Replacements in a minibinder against a bacterial ABM domain-containing protein

Target, a bacterial ABM domain-containing protein: MSGISKTVVSLQPGKMEEVTKFIDTQAHLVTELEGIIGFAVAVTGTDEVTIIGVYENTKSAEAASATVQKVFSEMAPLMAAPPDRGVYSGVWFGK

Starting binder: RSIRWADEILELTADQLREVIARTTDPEARAALEAVLAEDPDGPYLLVGADDPDSLADYFPVR

Here is the predicted structure of the unmutated complex.
Amino acid sequence: MSGISKTVVSLQPGKMEEVTKFIDTQAHLVTELEGIIGFAVAVTGTDEVTIIGVYENTKSAEAASATVQKVFSEMAPLMAAPPDRGVYSGVWFGK
Amino acid sequence: RSIRWADEILELTADQLREVIARTTDPEARAALEAVLAEDPDGPYLLVGADDPDSLADYFPVR
Repeated sequence: MSGISKTVVSLQPGKMEEVTKFIDTQAHLVTELEGIIGFAVAVTGTDEVTIIGVYENTKSAEAASATVQKVFSEMAPLMAAPPDRGVYSGVWFGK
Repeated sequence: RSIRWADEILELTADQLREVIARTTDPEARAALEAVLAEDPDGPYLLVGADDPDSLADYFPVR
């Protein structure tokens, strides 16, 4: 069973390219967060991205909040609202 | 390893997960979903399909 974080990020208009470039620079987090298995990103709206973190368990996903919040604070000028992060039990279907 | 692109994100209540299980015909997918429900019977749940041009759910439709 995996713990999954879902973070919905609302963007300022026209910032999608800058945000996706910033997110790409954060690949190192897969070696820094305890229990992390991977990250996935989805474009879920015209000016919205959703960031999925997959962890070994929900406890690891919850423990990552402080580090993830620091990363999001660097994106704050690109965001239209505070990020909306939740932690879930779930299933990851991917390679 | 780079960040992947997800193509399907479904947030489900426990009742919705039971309905998905009832409609799932692939035995491995059904067993994975049943295991999640058994381990956490109240939800909510997240089902995530991560797909890029080279990684399709056709090989691993549910796990």

All structures and binding effects described here are computed, and nothing has been measured.

1. The candidate with L33I, L46H and L47V is a poorer predicted binder than the starting design. In the binder's second strand, one leucine becomes a more polar histidine and its neighbour a shorter valine, while the second helix takes a β-branched isoleucine. Neither design can be placed reliably on the target, so contacts cannot explain the difference. The starting design is the current lead.

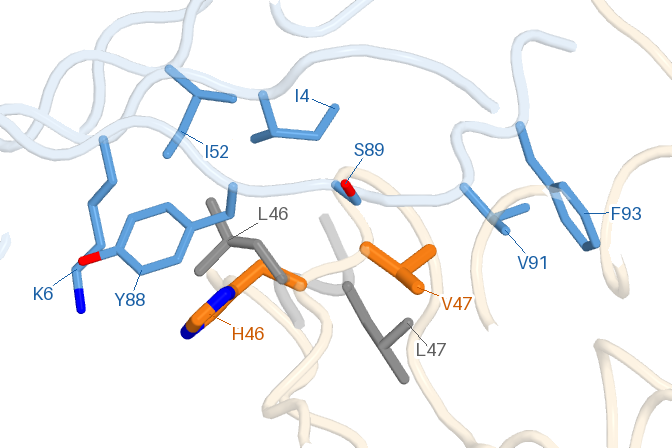
Binder replacements L46H and L47V, with old side chains in gray, new ones in orange, and target residues including Ile4, Tyr88 and Val91 in blue. Dashes in these pictures mark polar contacts in a single prediction; the discussion ignores those that don't recur across predictions.

2. Together, A6G, D40P and R63Y are predicted to be deleterious. All lie in binder loops: glycine adds backbone freedom, proline restricts it, and two charged side chains disappear. With no dependable binding geometry before or after, the cause stays open, and the replacements are dropped.

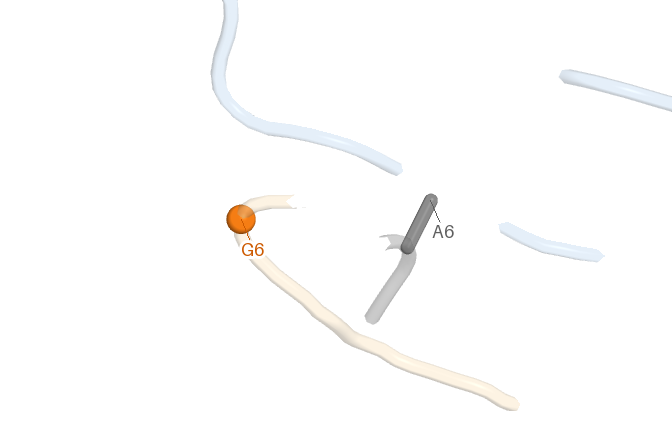
A6G, with the old binder laid onto the new pose and no target residue near enough to draw.

3. V48L, S55A and R63V give a poorer predicted binder than the current lead. Leucine lengthens a side chain in the second strand and generally favors strands less than valine does, while the loop replacements remove a hydroxyl and a positive charge. The binder's placement remains too uncertain to connect any of this to the target.

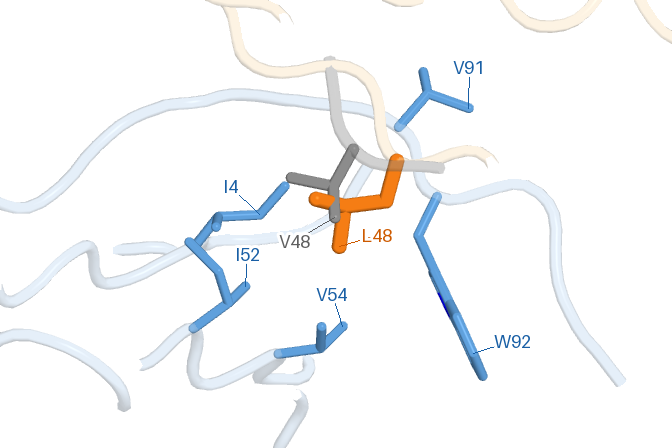
V48L beside target Ile4, Ile52, Val54, Val91 and Trp92.

4. The pair I3L and V62L is predicted to be neutral. Both exchange one aliphatic side chain for another in loops near the binder's ends. No trustworthy interface emerges, so the tie says little about what either position needs, and the starting design stays.

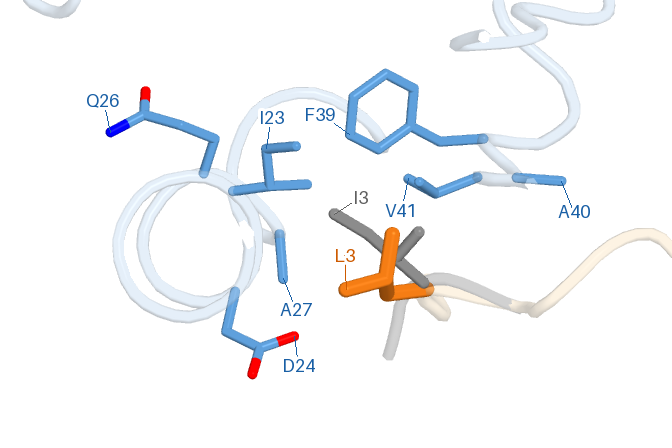
I3L with target Ile23, Ala27, Phe39 and their neighbours.

5. Combining E11P, D40L and V62N is predicted to be deleterious. Proline removes a backbone hydrogen-bond donor from the binder's first strand and could disturb its fold, while one loop gains a hydrophobic side chain and another loses one. The complex is still undefined, so no contact accounts for the result. The current lead is unchanged.

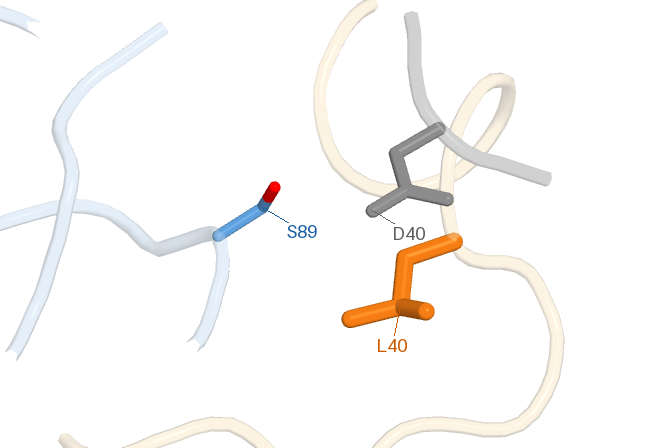
D40L near target Ser89.

6. With R1E and E39F, the candidate is again a poorer predicted binder. The charge of the binder's first side chain is reversed, and a glutamate in the second helix becomes an aromatic ring. The models offer no reliable contacts to interpret, and neither replacement is kept.

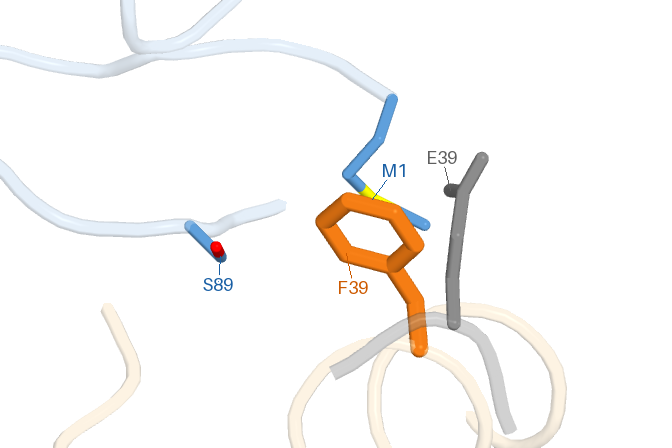
E39F alongside target Met1 and Ser89.

7. V36Y, V48I and A50I are predicted to be deleterious as a set. Each adds bulk, the first in the binder's second helix and the others in its second strand. The extra nonpolar surface does not settle the binder into a credible position, and no single replacement can be blamed. The starting design remains the current lead.

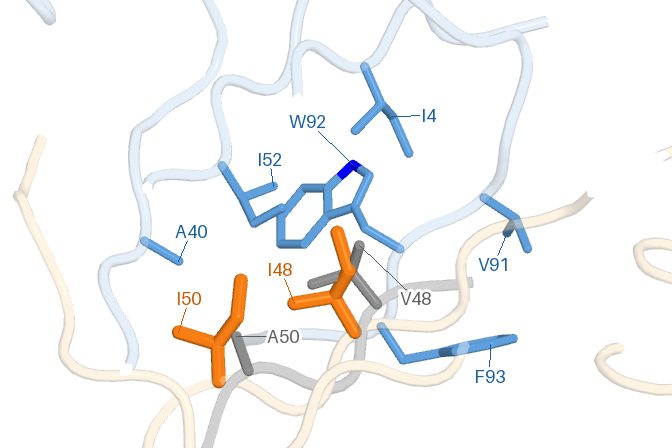
V48I and A50I among target Ile4, Ala40, Ile52, Val91, Trp92 and Phe93.

8. A50G with D52N makes a better predicted binder. A well-defined complex now appears where there was none. In the binder's second strand, Gly50 grazes target Trp92, Phe93 and Gly94. In the following loop, binder Asn52 hydrogen-bonds to the backbone of target Phe93 and rests against Gly94. Unlike aspartate, asparagine has a side chain that can donate a hydrogen bond and carries no charge, which may suit this stretch of target backbone, although its effect cannot be separated from the glycine's. This candidate becomes the current lead.

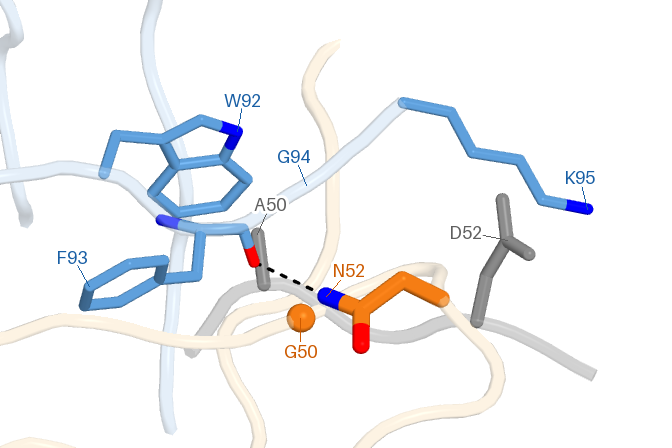
A50G and D52N next to target Trp92, Phe93, Gly94 and Lys95.

9. Adding V36A, G49L and G50I is predicted to be beneficial. The two strand glycines only brush the target, whereas binder Leu49 lies against target Phe93, and binder Ile50 meets target Ala40 and Trp92 while forming backbone hydrogen bonds with Phe93 and Lys95. Hydrophobic, less flexible residues plausibly steady the pairing of binder and target strands. Ile50 also appears in the unsuccessful candidate 7, so its surroundings probably matter.

In the second helix, binder residue 36 shifts from target Ser89 and Gly90 to Met1, which binder Ala35 now reaches too. Target Lys95 gains contact with binder Asn52 and a salt bridge with binder Asp54. Meanwhile, binder Leu33 leaves target Phe93, and binder Asp40 loses its hydrogen bond and contact with target Ser89. All three replacements are carried forward.

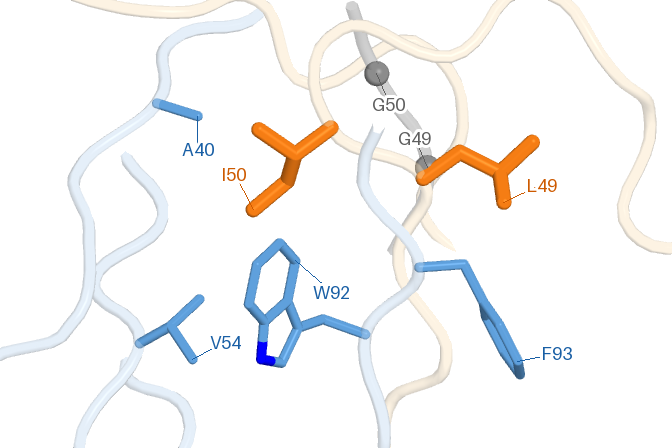
G50I and G49L with target Ala40, Val54, Trp92 and Phe93.

10. W5R, V20A and L33A yield a far better predicted binder. The replaced residues themselves make little contact. In the binder's N-terminal loop, Trp5 sits against target Val41, while Arg5 only skims Ala40 and Val41. Shortening binder Leu33 leaves just a faint contact with target Val91, and position 20, in the first helix, has no persistent target contact in either form.

The gains are nearby: binder Ala6 settles against target Ala40, and the backbone of binder Ala36 hydrogen-bonds to target Ser89. Removing bulky hydrophobic groups may let the loop and helix seat more closely, though no replacement is tested alone. This is the new current lead.

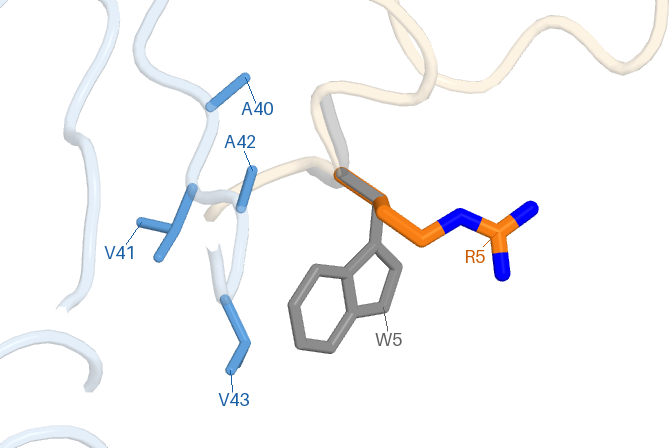
W5R beside target Ala40, Val41, Ala42 and Val43.

11. The set A6I, I50G and Y59F is predicted to be strongly deleterious. In the current lead, binder Ala6 and Ile50 both touch target Ala40 and hydrogen-bond to the target's backbone, while binder Tyr59 leans on target Phe93. The candidate has no reliable bound position. Crowding at position 6 or a missing side chain at 50 could contribute, although candidate 8 shows that Gly50 can be compatible with a defined complex. The set is discarded.

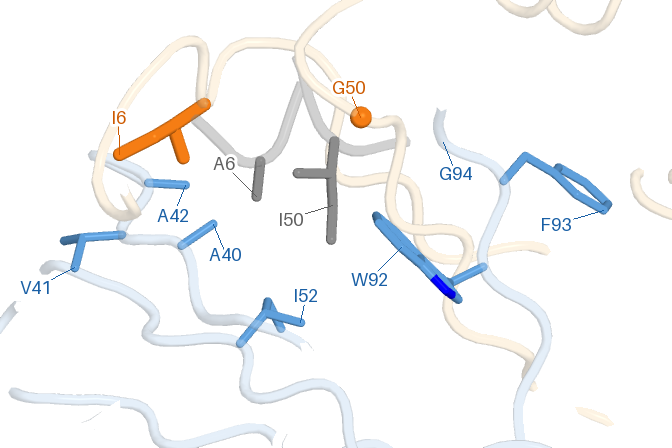
I50G and A6I near target Ala40, Val41, Trp92 and Phe93.

12. I3W plus L49K produces a much poorer predicted binder. Binder Ile3 nestles among target Ile23, Ala27, Phe39 and Ala40. Tryptophan keeps those partners, adds target Gln26, Val41 and Ile51, and hydrogen-bonds to the Ile23 backbone, while binder Glu11 gains contact with target Tyr88. However, binder Lys49 hardly reaches target Phe93, and the hydrogen bonds from binder Ala36 to target Ser89 and binder Asn52 to target Phe93 vanish. Lysine may cover the aromatic ring poorly, or tryptophan may displace the binder. The current lead stands.

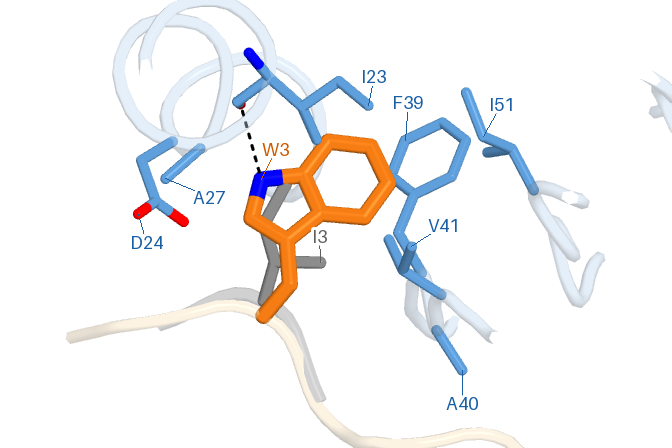
I3W among target Ile23, Ala27, Phe39, Val41 and Ile51.

13. L46D and V48S are jointly predicted to be highly deleterious. In the binder's second strand, Leu46 contacts target Ile4, Lys6 and Tyr88, and Val48 contacts target Ile4 and Ile52. Their backbones pair with the target strand at Ser89, Val91 and Phe93. With aspartate and serine, the complex is no longer well defined. These short polar residues probably cover the hydrophobic patch badly and support the strand less well. Neither is kept.

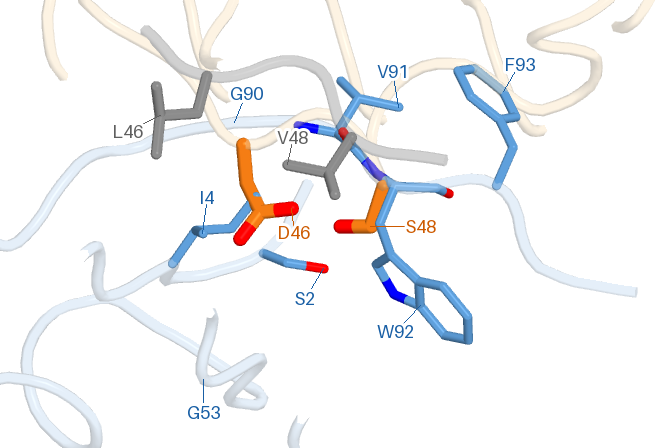
L46D and V48S, with the variant laid onto the earlier design's pose, near target Ile4, Val91, Trp92 and Phe93.

14. The candidate carrying I3L and Y59F is a far poorer predicted binder. Binder Leu3 retains target Ile23 and Phe39 but trades Ala27 and Ala40 for Asp24 and Val41. Binder Phe59 still meets target Phe93 despite lacking the hydroxyl, and binder Ala36 loses its hydrogen bond to target Ser89. These modest shifts do not fully explain so large a drop. I3L is also part of the neutral candidate 4, where there may have been no settled interface to disturb. The current lead is retained.

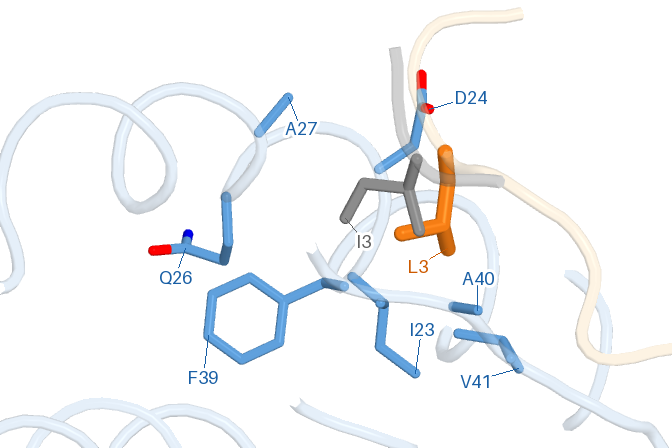
I3L with target Ile23, Asp24, Ala27, Phe39, Ala40 and Val41.

15. Introducing R4V, A6Y and Y59V is predicted to be severely deleterious. In the current lead, the backbones of binder Arg4 and Ala6 pair with the target strand at Phe39 and Val41, and Arg4 also hydrogen-bonds to the backbone of target Lys95. The candidate cannot be positioned with confidence. Tyrosine may be too large for the space beside target Ala40, and valine at 59 may fall short of target Phe93. None of these loop replacements is adopted.

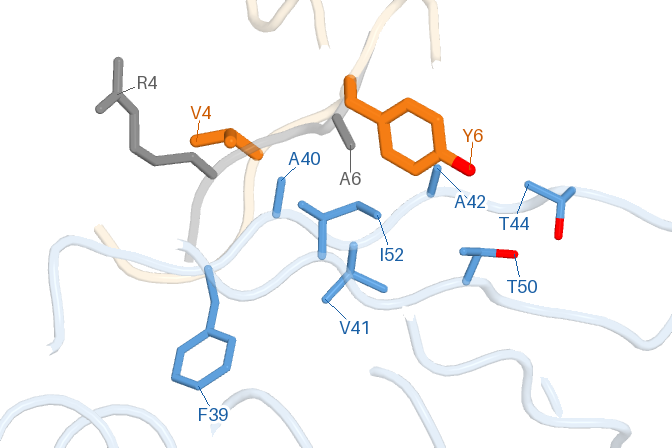
R4V and A6Y alongside target Phe39, Ala40, Val41 and Ala42.

16. A6V, A33Y and I50Y make a much poorer predicted binder. All enlarge binder side chains at the interface: Ala6 against target Ala40, Ala33 just within reach of target Val91, and Ile50 against target Ala40 and Trp92. No dependable complex remains. Overfilling these sites is a reasonable inference, particularly where backbones must approach closely to hydrogen-bond, but the individual effects are unknown. The current lead stays.

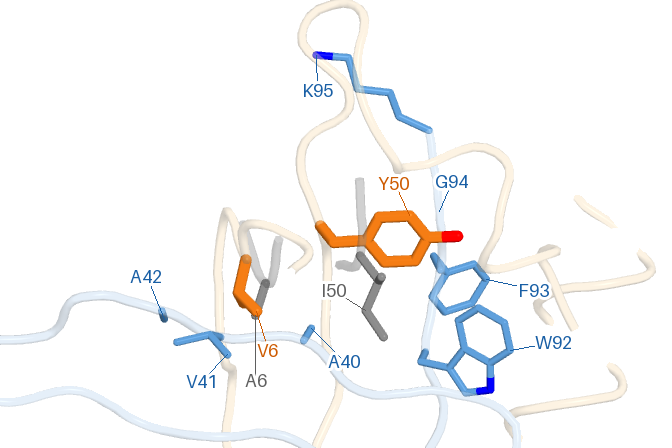
I50Y and A6V near target Ala40, Val41, Trp92, Phe93 and Lys95.

17. The pair A29N and A32Y is predicted to be strongly deleterious. In the binder's second helix, Asn29 keeps alanine's contact with target Phe93. Binder Tyr32 keeps target Val91, extends to Met1 and Phe93, and hydrogen-bonds to Ser2 and the Trp92 backbone. A turn further along, however, binder Ala36 loses both target Met1 and its hydrogen bond to target Ser89. The larger residues may prop the helix away from the target, costing more than the new contacts provide. The pair is not carried forward.

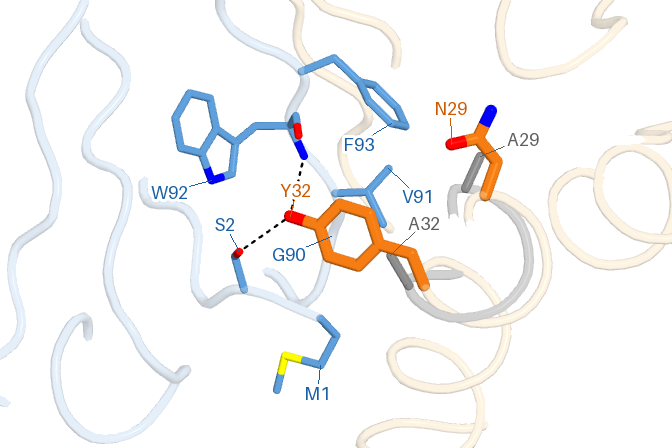
A32Y and A29N with target Met1, Ser2, Val91, Trp92 and Phe93.

18. With R1A, A32L and D51F, the candidate is a far poorer predicted binder. Beforehand, binder Arg1 has no lasting target contact, binder Ala32 rests on target Val91, and binder Asp51 lightly touches target Lys95. Afterwards, the binding geometry is uncertain. Leucine may crowd the helix face, consistent with candidate 17, while phenylalanine removes a negative charge near the target lysine. These replacements are dropped as well.

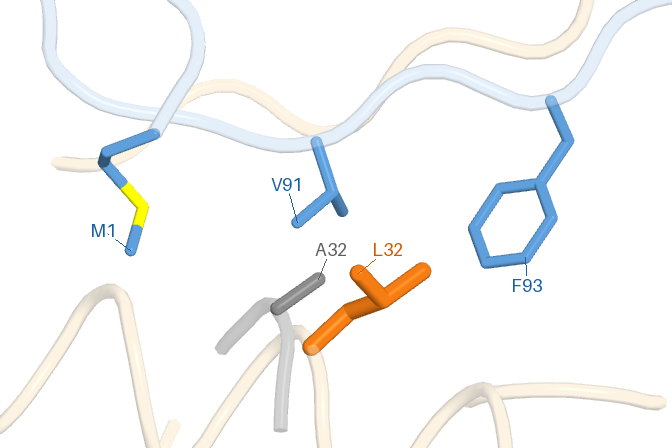
A32L beside target Met1, Val91 and Phe93.

The best design overall is candidate 10, a far better predicted binder than the start, with a confidently modelled interface. It differs from the starting design by W5R, V20A, L33A, V36A, G49L, A50I and D52N.

Final binder: RSIRRADEILELTADQLREAIARTTDPEARAAAEAALAEDPDGPYLLVLIDNPDSLADYFPVR

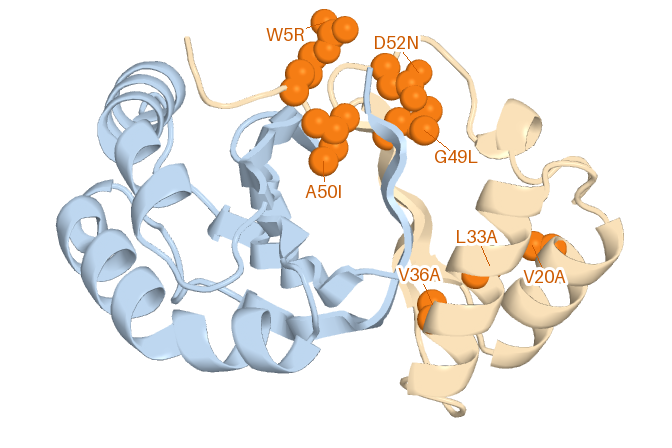
The whole final complex, with the target in pale blue, the binder in pale orange, and side chains that differ from the start as orange spheres.

The predictions favor a binder strand that pairs with the target's backbone from Ser89 to Lys95 and carries medium-sized hydrophobic side chains. Binder Leu46 and Val48 cover the patch around target Ile4, binder Leu47 and Leu49 meet target Val91 and Phe93, and binder Ile50 fits against target Ala40 and Trp92. Beyond the strand, binder Asn52 supplies a hydrogen bond to the target's backbone, Asp54 offers a negative charge to target Lys95, and binder Leu56, Tyr59 and Phe60 gather around target Phe93.

They also favor an N-terminal binder loop paired with target Phe39 and Val41, with isoleucine at position 3, arginine at 4 and alanine at 6. On the binder's second helix, the preferred face is small, with alanines at 29, 32, 33 and 36.

The changes to avoid, on these predictions, are polar residues at binder positions 46, 48 and 49 and added bulk at 6, 32 and 33. Extra local contacts can accompany a much poorer predicted binder when hydrogen bonds elsewhere are lost. Because every candidate combines replacements, these preferences for single positions remain inferences.